The surface that this nanobody covered on its target, a bacterial NAD-dependent protein deacylase, comprised two helical stretches, their adjoining loops and a patch near the N-terminus. Every structure and binding outcome described here was computed rather than measured.

Target sequence: MAGGPIVILTGAGISRESGLETFRDKDGLWSRVSIDEVATPEAFARDSERVHAFYNARRRQLLNPEVQPNAAHRALAELERGYPGDVLLVTQNIDDLHERGGSVAPQHMHGELLKARCTCCGRTTPWRDDLATTTRCPACDHSGGMRPHVVWFGEIPLSMERIQQALICCELFISIGTSGQVYPAAGFVAEARAAGARTVELNLERSVGPGLFDQQVEGSASEIVPAFVASLLTVTNTQ

Starting nanobody: QVQLQESGGGLVQAGGSLRLSCAASGNTSDLYNMGWYRQAPGKEREFVAAINLEGISGYADSVKGRFTISRDNAKNTVYLQMNSLKPEDTAVYYCASRRHGYWGQGTQVTVSS

The predicted pose of the binder on its target:
């Protein structure tokens, strides 16, 4: 069928070549910083100043002009523009590189580093500056309740109903740059397969497991993602 | 072995409604995801809606808010309620279990202006 729905899942591996540290790399953030110190609600409650310092540093790193979308981000945007059917891009990443690469509405299931959320009124707002324990909510003026709009370990990922609805409809599921070890995202391939989707993994190293992917392509994201997208768009355009 | 039979198609004026049914017979115990697809003259078959065994449903953007897929597992029947029909909805509608490759023979829906 031409133009059947596509669901794409991206993880930290798609951003590796853009100059951002991934959490899973040998020299990545988790080799130097404990998750329970900065990436849980309990850590925020214990020491919100430390948690803000961590995410403020990550926000400044993301805003560094040298951090740029790579060819994989741009290729996915081209797919969204050129593919005649529905495409849902779901990302585990909290960076904005999909958007800067030209994607219009990626679904950030773990939130976004360039947004802040008020714990008092629930309002989410674009945010590019440091957060402090004294920061006031721009909507309700409450002091001390602002946090990064990111999903910490132990919290529920965003928009899971929408994602599940897309998975049961999809005819092609593409996983890019993720290890398949972090749930619920690790279960998406099984849901797509149960719906009858063709399942594809594009990753630096293929995942080890029971073979839920019909096709696995190994390589750097900036090489294999554009090649795969070009192949998809060539078949669609020759109709 | 599963056989799928669609019914409920017909001619309707724009703005009207139709309800399609898809009755499954044979060994139906493995029909987890069921879907509706359509093919207009001169076009490729396209996705319309899907529903899983737990009742979670999803839709193509072109029909969201107008069409509703449902299922009655006791009757082994899947339905498509089509409201606010447009001439662009004119097509042959197919019921399918795509994972297993089962397709119905189709039912014609024609929406006149």
């Amino acid at each position: 069928m031409a133009g059947g729905p596509i669901v794409i899942l991206t993880g930290a591996g798609i951003s590796r070549e853009s100059g951002l540290e991934t959490f899973r790399d040998k020299d990545g953030l988790w080799s130097r910083v404990s998750i329970d110190e900065v990436a849980t609600p309990e850590a925020f409650a214990r020491d919100s100043e430390r948690v803000h310092a961590f995410y403020n540093a990550r926000r400044r790193q993301l805003l560094n002009p040298e951090v740029q979308p790579n060819a994989a981000h741009r290729a996915l945007a081209e797919l969204e523009r050129g593919y005649p059917g529905d495409v849902l891009l779901v990302t585990q990443n909290i960076d904005d590189l999909h958007e800067r690469g030209g994607s219009v509405a990626p679904q950030h299931m773990h939130g976004e580093l360039l947004k802040a959320r008020c714990t008092c009124c629930g309002r989410t707002t674009p945010w590019r500056d440091d957060l402090a324990t004294t920061t006031r909510c721009p909507a309700c003026d409450h002091s001390g309740g602002m946090r990064p709009h990111v999903v910490w370990f132990g919290e529920i990922p965003l928009s899971m109903e929408r994602i599940q609805q897309a998975l049961i409809c999809c005819e092609l599921f593409i996983s890019i740059g993720t290890s398949g070890q972090v749930y619920p995202a690790a279960g998406f391939v099984a849901e797509a397969r149960a719906a009858g989707a063709r399942t594809v993994e594009l990753n630096l190293e293929r995942s080890v497991g029971p073979g839920l992917f019909d096709q696995q392509v190994e390589g750097s994201a900036s090489e294999i993602v554009p090649a795969f997208v070009a192949s998809l768009l060539t078949v669609t355009n020759t109709q | 072995q599963v056989q799928l039979q669609e019914s409920g198609g017909g001619l309707v004026q724009a703005g009207g409604s139709l309800r399609l049914s898809c009755a499954a017979s044979g060994n139906t115990s493995d029909l987890y995801n069921m879907g509706w697809y359509r093919q207009a003259p001169g076009k490729e078959r396209e996705f319309v809606a899907a529903i899983n065994l737990e009742g979670i449903s999803g839709y193509a953007d072109s029909v969201k808010g107008r069409f509703t897929i449902s299922r009655d597992n006791a009757k082994n029947t899947v339905y498509l309620q089509m409201n606010s029909l447009k001439p662009e909805d004119t097509a042959v509608y197919y019921c399918a279990s795509r994972r297993h490759g089962y397709w119905g023979q189709g039912t014609q829906v024609t929406v006149s202006s």

Residues are numbered sequentially along each chain, not by an antibody scheme. The binder's CDR2 lay against the target helix bearing Q164, I168 and C169, while CDR1 and CDR3 met target A194 to G196, and CDR3 also reached target E171. The framework touched target M1, A2, P5, D86 and C169. Each variant was compared with the reference, the best design up to that point.

## Variant 1: positions 33 and 56

The mutations were N to Y at position 33, which rested on target A195, and I to Y at position 56, which lay against target Q164 and I168. Together they seemed, in the model, to strongly disfavor complex formation. No reliable binding arrangement emerged, perhaps because one or both rings were too bulky.

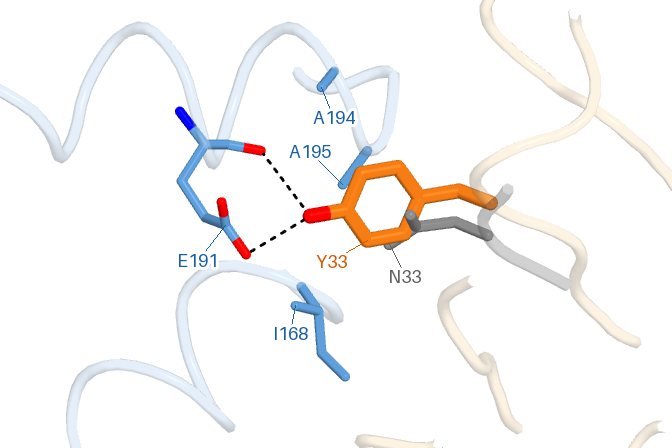
N to Y at position 33 near target I168, A194 and A195, with the old side chain gray, the new one orange and target residues blue. In every panel, a dashed line is a polar contact in that particular model; the text counts only contacts that most of the models share.

## Variant 2: positions 58 and 98

G became L at position 58, which grazed target Q165, I168 and C169, and R became Y at position 98. The arginine had formed a salt bridge with target E171 and hydrogen bonds to the backbone of C170 and A195. By the model's reckoning, this was a far weaker binder than the reference, with no dependable placement. Tyrosine could not replace the charge, and leucine may have crowded the helix.

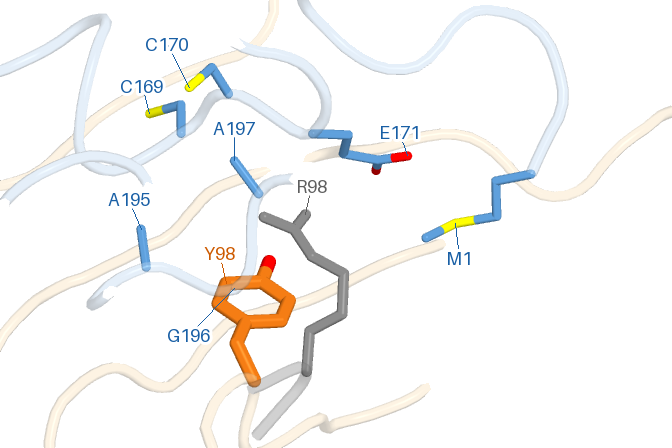
R to Y at position 98, overlaid on the earlier pose near target C170, E171 and A195.

## Variant 3: positions 50, 58, 98 and 99

This variant combined A to S at position 50, which contacted target C169; G to S at 58, beside the same helix; R to F at 98, the partner of target E171; and R to I at 99, which leaned on target A194 and G196. The mutations severely compromised predicted affinity, leaving the complex unresolved. Losing the salt bridge was one plausible cause among several.

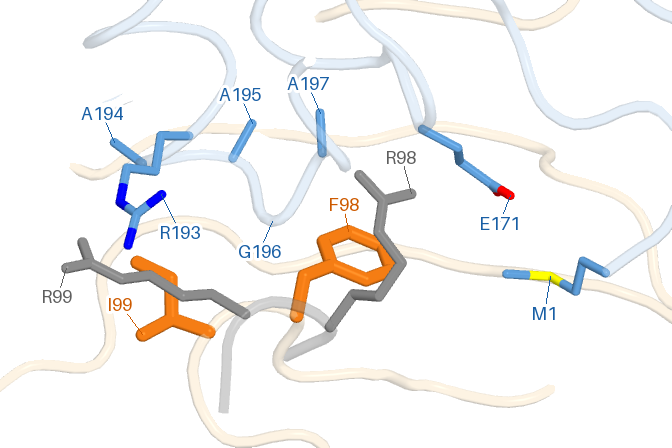
R to F at position 98 and R to I at 99, overlaid on the earlier pose near target E171, A194 and G196.

## Variant 4: positions 54, 57, 58 and 99

E became F at position 54, which had no consistent contact; S became A at 57 and G became Y at 58, both skimming target Q165 and I168; and R became F at 99, over target A194 and G196. The variant lost heavily on predicted affinity and found no convincing pose. R98 was retained, so other changes sufficed, possibly the ring replacing glycine.

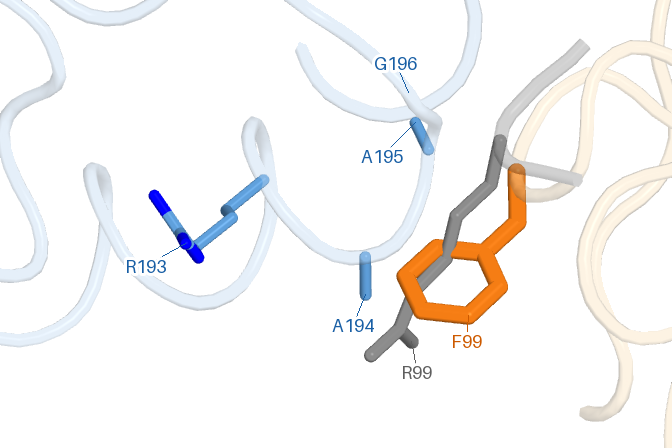
R to F at position 99, overlaid on the earlier pose near target R193 to G196.

## Variant 5: position 99

The sole mutation was R to S at position 99, which lay on target A194 and G196. Predicted binding was on par with that of the reference, which stayed in place. Serine only brushed target R193, A194 and G196, and binder I56 lost contact with target Q164. The long, charged side chain was apparently dispensable here.

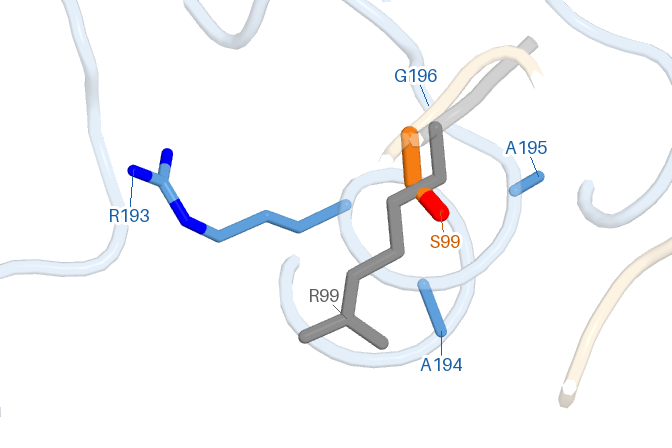
R to S at position 99 beside target R193 to G196.

## Variant 6: positions 57 and 99

R to S at position 99, over target A194 and G196, was paired with S to D at 57, which grazed target Q165 and I168. The predicted outcome was an improvement, and both mutations entered the reference.

Both new residues touched the target only lightly. Elsewhere, binder Y37 gained a hydrogen bond to target E171, while binder E44 and R98 bonded to the backbone of target A2 and I168, respectively; R98 stopped packing against E171. Since S99 alone had been neutral, the gain probably came from D57, perhaps through a subtle reseating of the binder.

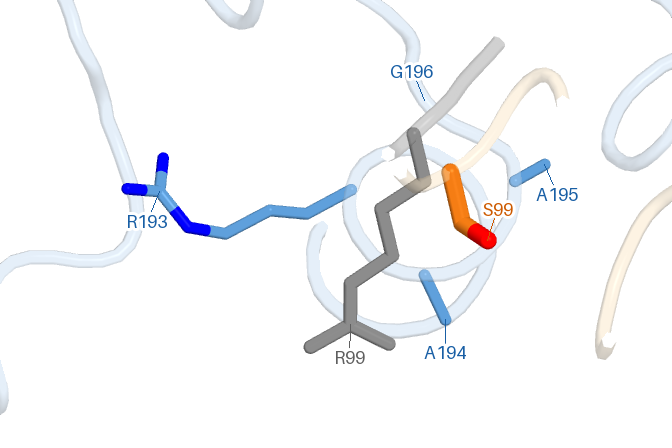
R to S at position 99 near target A194, A195 and G196.

## Variant 7: positions 32, 56, 59 and 99

I became L at position 56, which lay on target Q164, Q165 and I168. Three lightly engaged residues also changed: Y to R at 32, near target A194; Y to L at 59, near target D86 and C169; and S to L at 99, near target A194 to G196. The combination seemed to favor complex formation in the model and became the reference.

L56 kept the same partners, L99 settled on target G196, L59 brushed C169, and R32 made no lasting contact. The backbone of binder D57 bonded to target Q165, and R98 again packed against target E171. Hydrogen bonds from binder Y37 to target E171, and from N33 and R98 to target I168, disappeared. Better nonpolar fit may have outweighed those losses, though no single mutation could yet be credited.

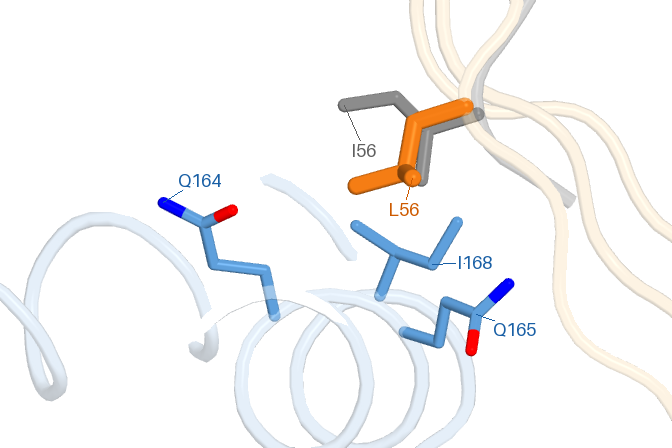
I to L at position 56 against target Q164, Q165 and I168.

## Variant 8: position 56

L reverted to I at position 56, against target Q164, Q165 and I168. By the model's reckoning, the variant was a much weaker binder than the reference. Isoleucine touched the same three residues, so the contacts did not explain the drop. It branches closer to the backbone than leucine, a shape that presumably fitted less well in this background.

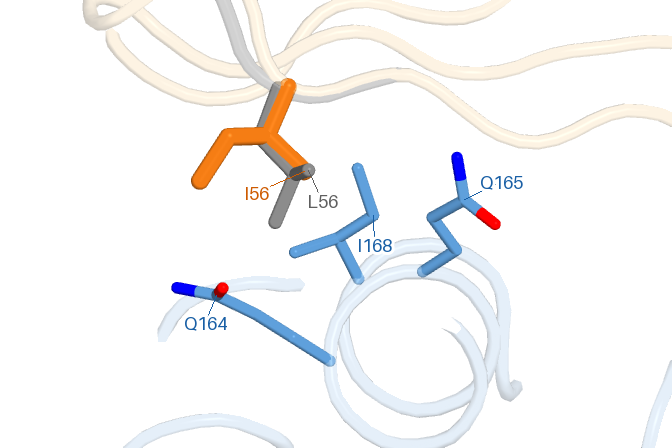
L to I at position 56 against target Q164, Q165 and I168.

## Variant 9: positions 33, 57, 58 and 99

The mutations were N to E at position 33, on target A195; D to S at 57, whose backbone bonded to target Q165; G to R at 58, beside target I168 and C169; and L to E at 99, on target G196. They sharply compromised predicted affinity.

The binder moved: E33 formed a salt bridge with target R128, R58 lay on R128 and D129, S57 grazed D129, and E99 grazed target Q68 and R100. The added charges may have suited the original, largely uncharged patches poorly.

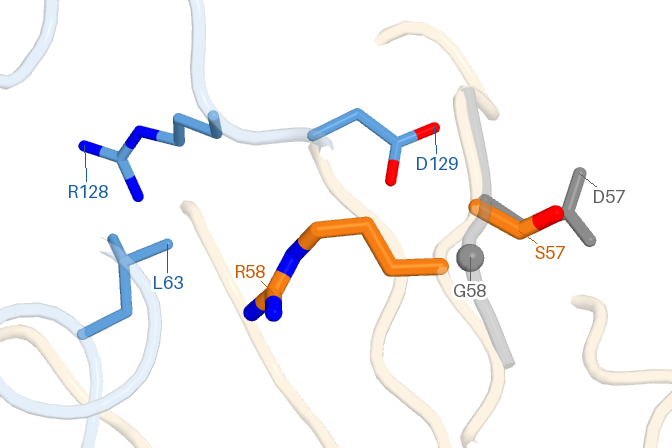
G to R at position 58 and D to S at 57 near target R128 and D129, with the old binder overlaid on the new pose.

## Variant 10: positions 50 and 56

A became L at position 50, on target C169, and L became F at 56, on target Q164, Q165 and I168. Against the reference, the variant lost badly on predicted affinity and could not be placed with confidence. Both side chains grew toward one helix, which suggested crowding.

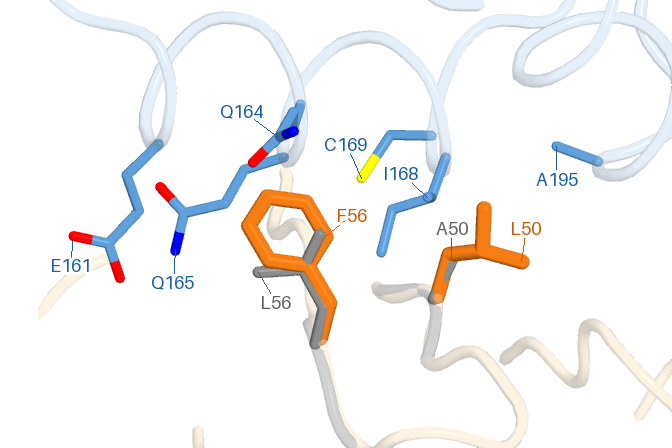
L to F at position 56 and A to L at 50, overlaid on the earlier pose near target Q164, I168 and C169.

## Variant 11: positions 56, 57, 98 and 99

Along the helix bearing target Q165, L became P at position 56 and D became L at 57. R became Y at 98, which touched target E171 and bonded to the backbone of G196, and L became G at 99, also on G196. Predicted binding was far worse than that of the reference, with no trustworthy pose. Four contacting residues had changed at once, and proline may also have distorted CDR2.

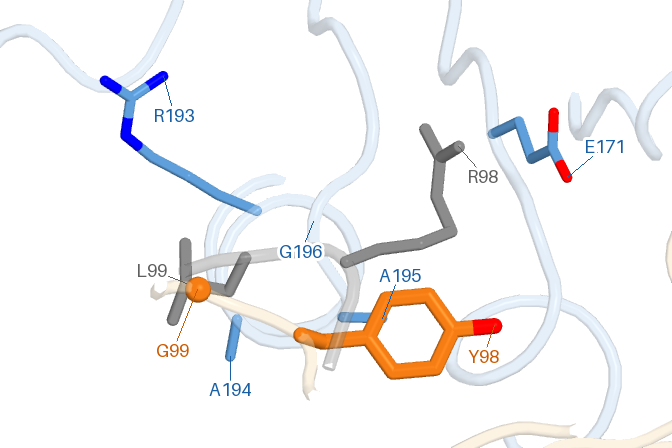
R to Y at position 98 and L to G at 99, overlaid on the earlier pose near target E171 and G196.

## Variant 12: position 56

One change was made, L to Y at position 56, against target Q164, Q165 and I168. The predicted outcome was a steep decline, and no well-defined complex remained. This isolated the tyrosine, whose large, rigid ring probably could not fit where leucine had.

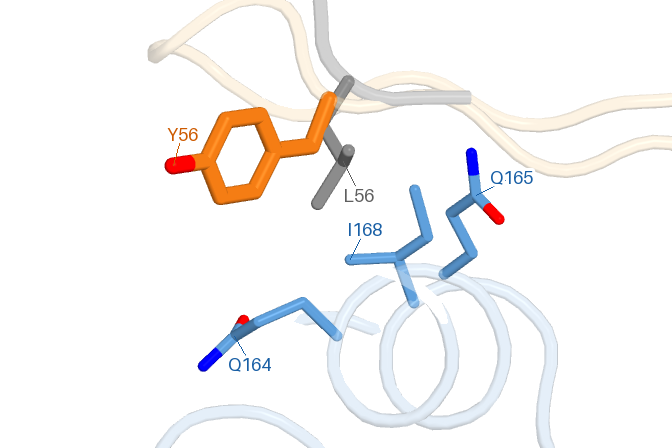
L to Y at position 56 near target Q164, Q165 and I168.

## Variant 13: position 29

S became R at position 29, a CDR1 site without persistent target contact. The mutation seemed to leave modelled complex formation unaffected and was not kept. Arginine likewise found no partner, consistent with a position outside the interface.

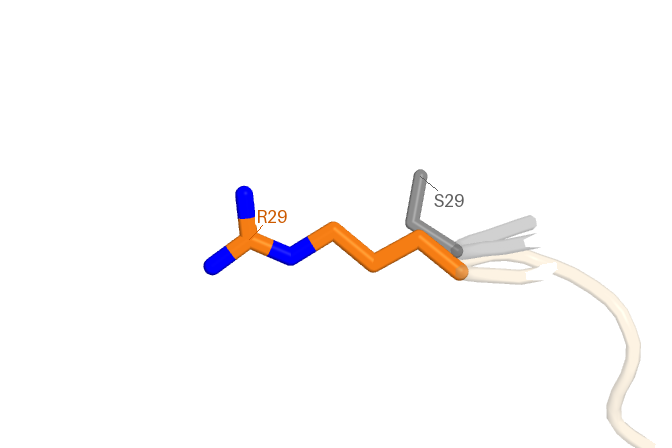
S to R at position 29, with no target residue close enough to draw.

## Variant 14: position 59

L became A at position 59, which only skimmed target C169. By the model's reckoning, this was a stronger binder, and it became the reference. Alanine still brushed C169, while binder E44 lost a contact with target Q239. These contacts offered no clear explanation; leucine's bulk was apparently unnecessary.

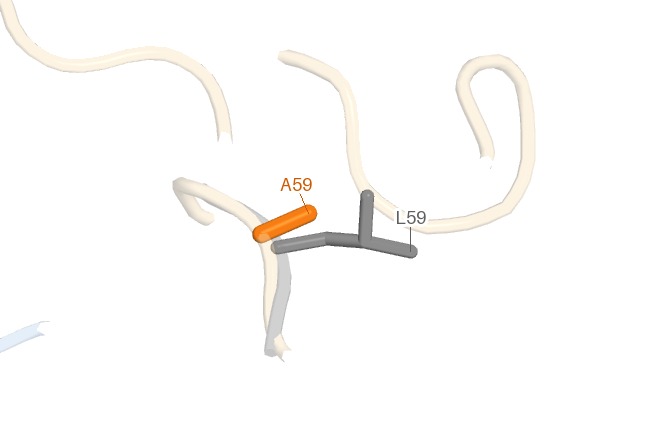
L to A at position 59, with no target residue close enough to draw.

## Variant 15: positions 33 and 56

N became D at position 33, on target A195, and L became V at 56, on target Q164, Q165 and I168. The pair greatly compromised predicted affinity and yielded no reliable pose. Valine shares isoleucine's early branching, and aspartate put a charge beside alanine; either could have been responsible.

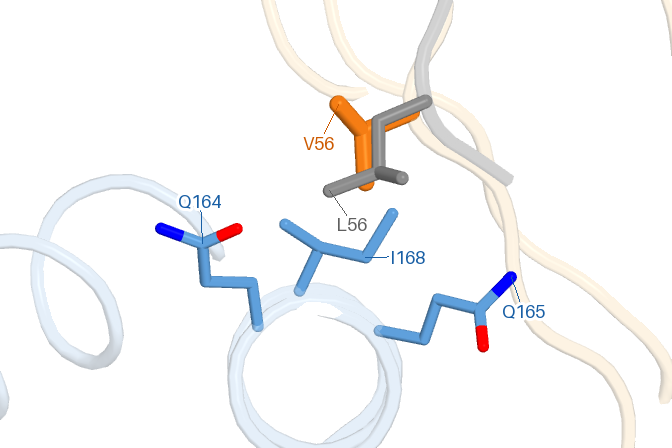
L to V at position 56, overlaid on the earlier pose near target Q164, Q165 and I168.

## Variant 16: positions 51, 52, 98 and 99

I became F at position 51 and N became Q at 52, both at the fringe of target I168. R became G at 98, the salt-bridge partner of target E171, and L became P at 99, on target G196. The variant lost by a wide margin on predicted affinity, and its placement was uncertain. Glycine and proline may have reshaped CDR3 besides removing the bridge.

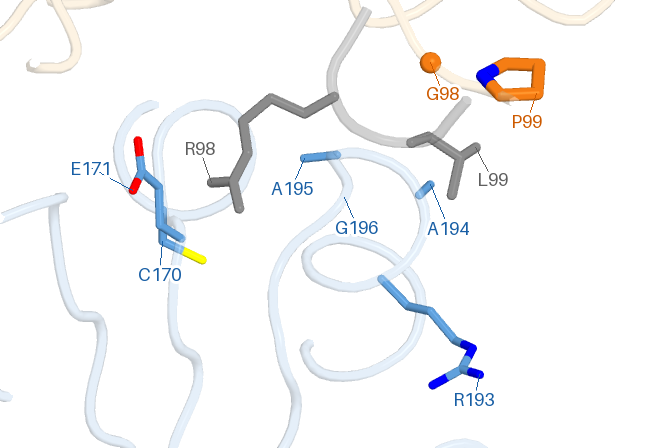
R to G at position 98 and L to P at 99, overlaid on the earlier pose near target E171 and G196.

## Variant 17: positions 33, 58, 98 and 99

The mutations were N to Q at position 33, on target A195; G to S at 58, near target I168 and C169; R to I at 98, paired with target E171; and L to F at 99, on target G196. Predicted binding was much worse than that of the reference.

The binder shifted, with Q33 bonding to the backbone of target E80 and Y83, S58 to that of A2, and I98 and F99 lying around target D86. Losing R98 may have helped dislodge it, and the new contacts did not compensate.

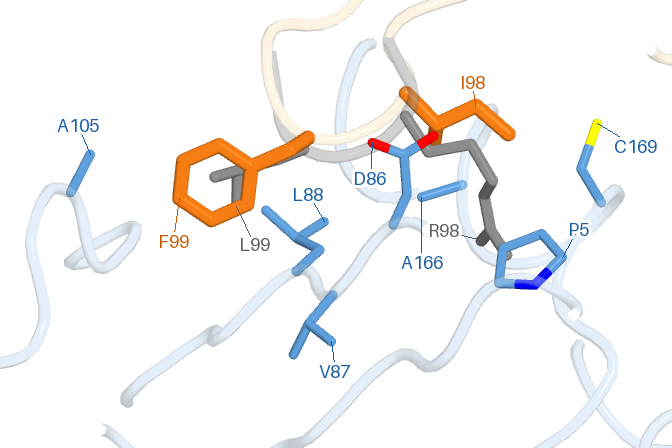
L to F at position 99 and R to I at 98 near target P5, D86 and L88, with the old binder overlaid on the new pose.

## What the target favored

Variant 14 was the best design overall, predicted to bind far better than the start and with a confidently modelled interface. It carried R32, L56, D57, A59 and L99.

Final sequence: QVQLQESGGGLVQAGGSLRLSCAASGNTSDLRNMGWYRQAPGKEREFVAAINLEGLDGAADSVKGRFTISRDNAKNTVYLQMNSLKPEDTAVYYCASRLHGYWGQGTQVTVSS

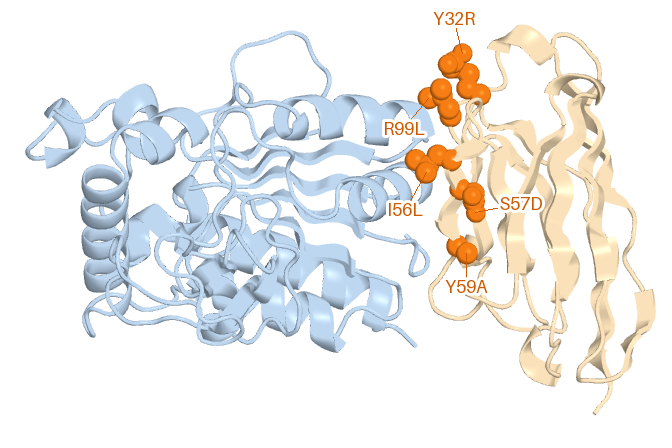
The final complex, with the target pale blue, the binder pale orange and side chains differing from the start as orange spheres.

The predictions most clearly favored leucine at binder position 56, against target Q164, Q165 and I168; isoleucine and tyrosine each fared far worse as single replacements. They also favored aspartate at 57, with its backbone bonded to target Q165, and alanine over leucine at 59. Position 99 tolerated arginine, serine or leucine near target G196. Framework E44, F47 and D61 rested on target A2, P5 and C169, and D86, respectively, but were never varied.

The predictions further favored keeping R98 as the positive partner of target E171, N33 on target A195, and small A50 and G58 beside target C169. Every variant altering these fared far worse, although always with other mutations present. The changes to avoid were added bulk against the target's I168 helix, early branching at position 56 and loss of the arginine facing target E171.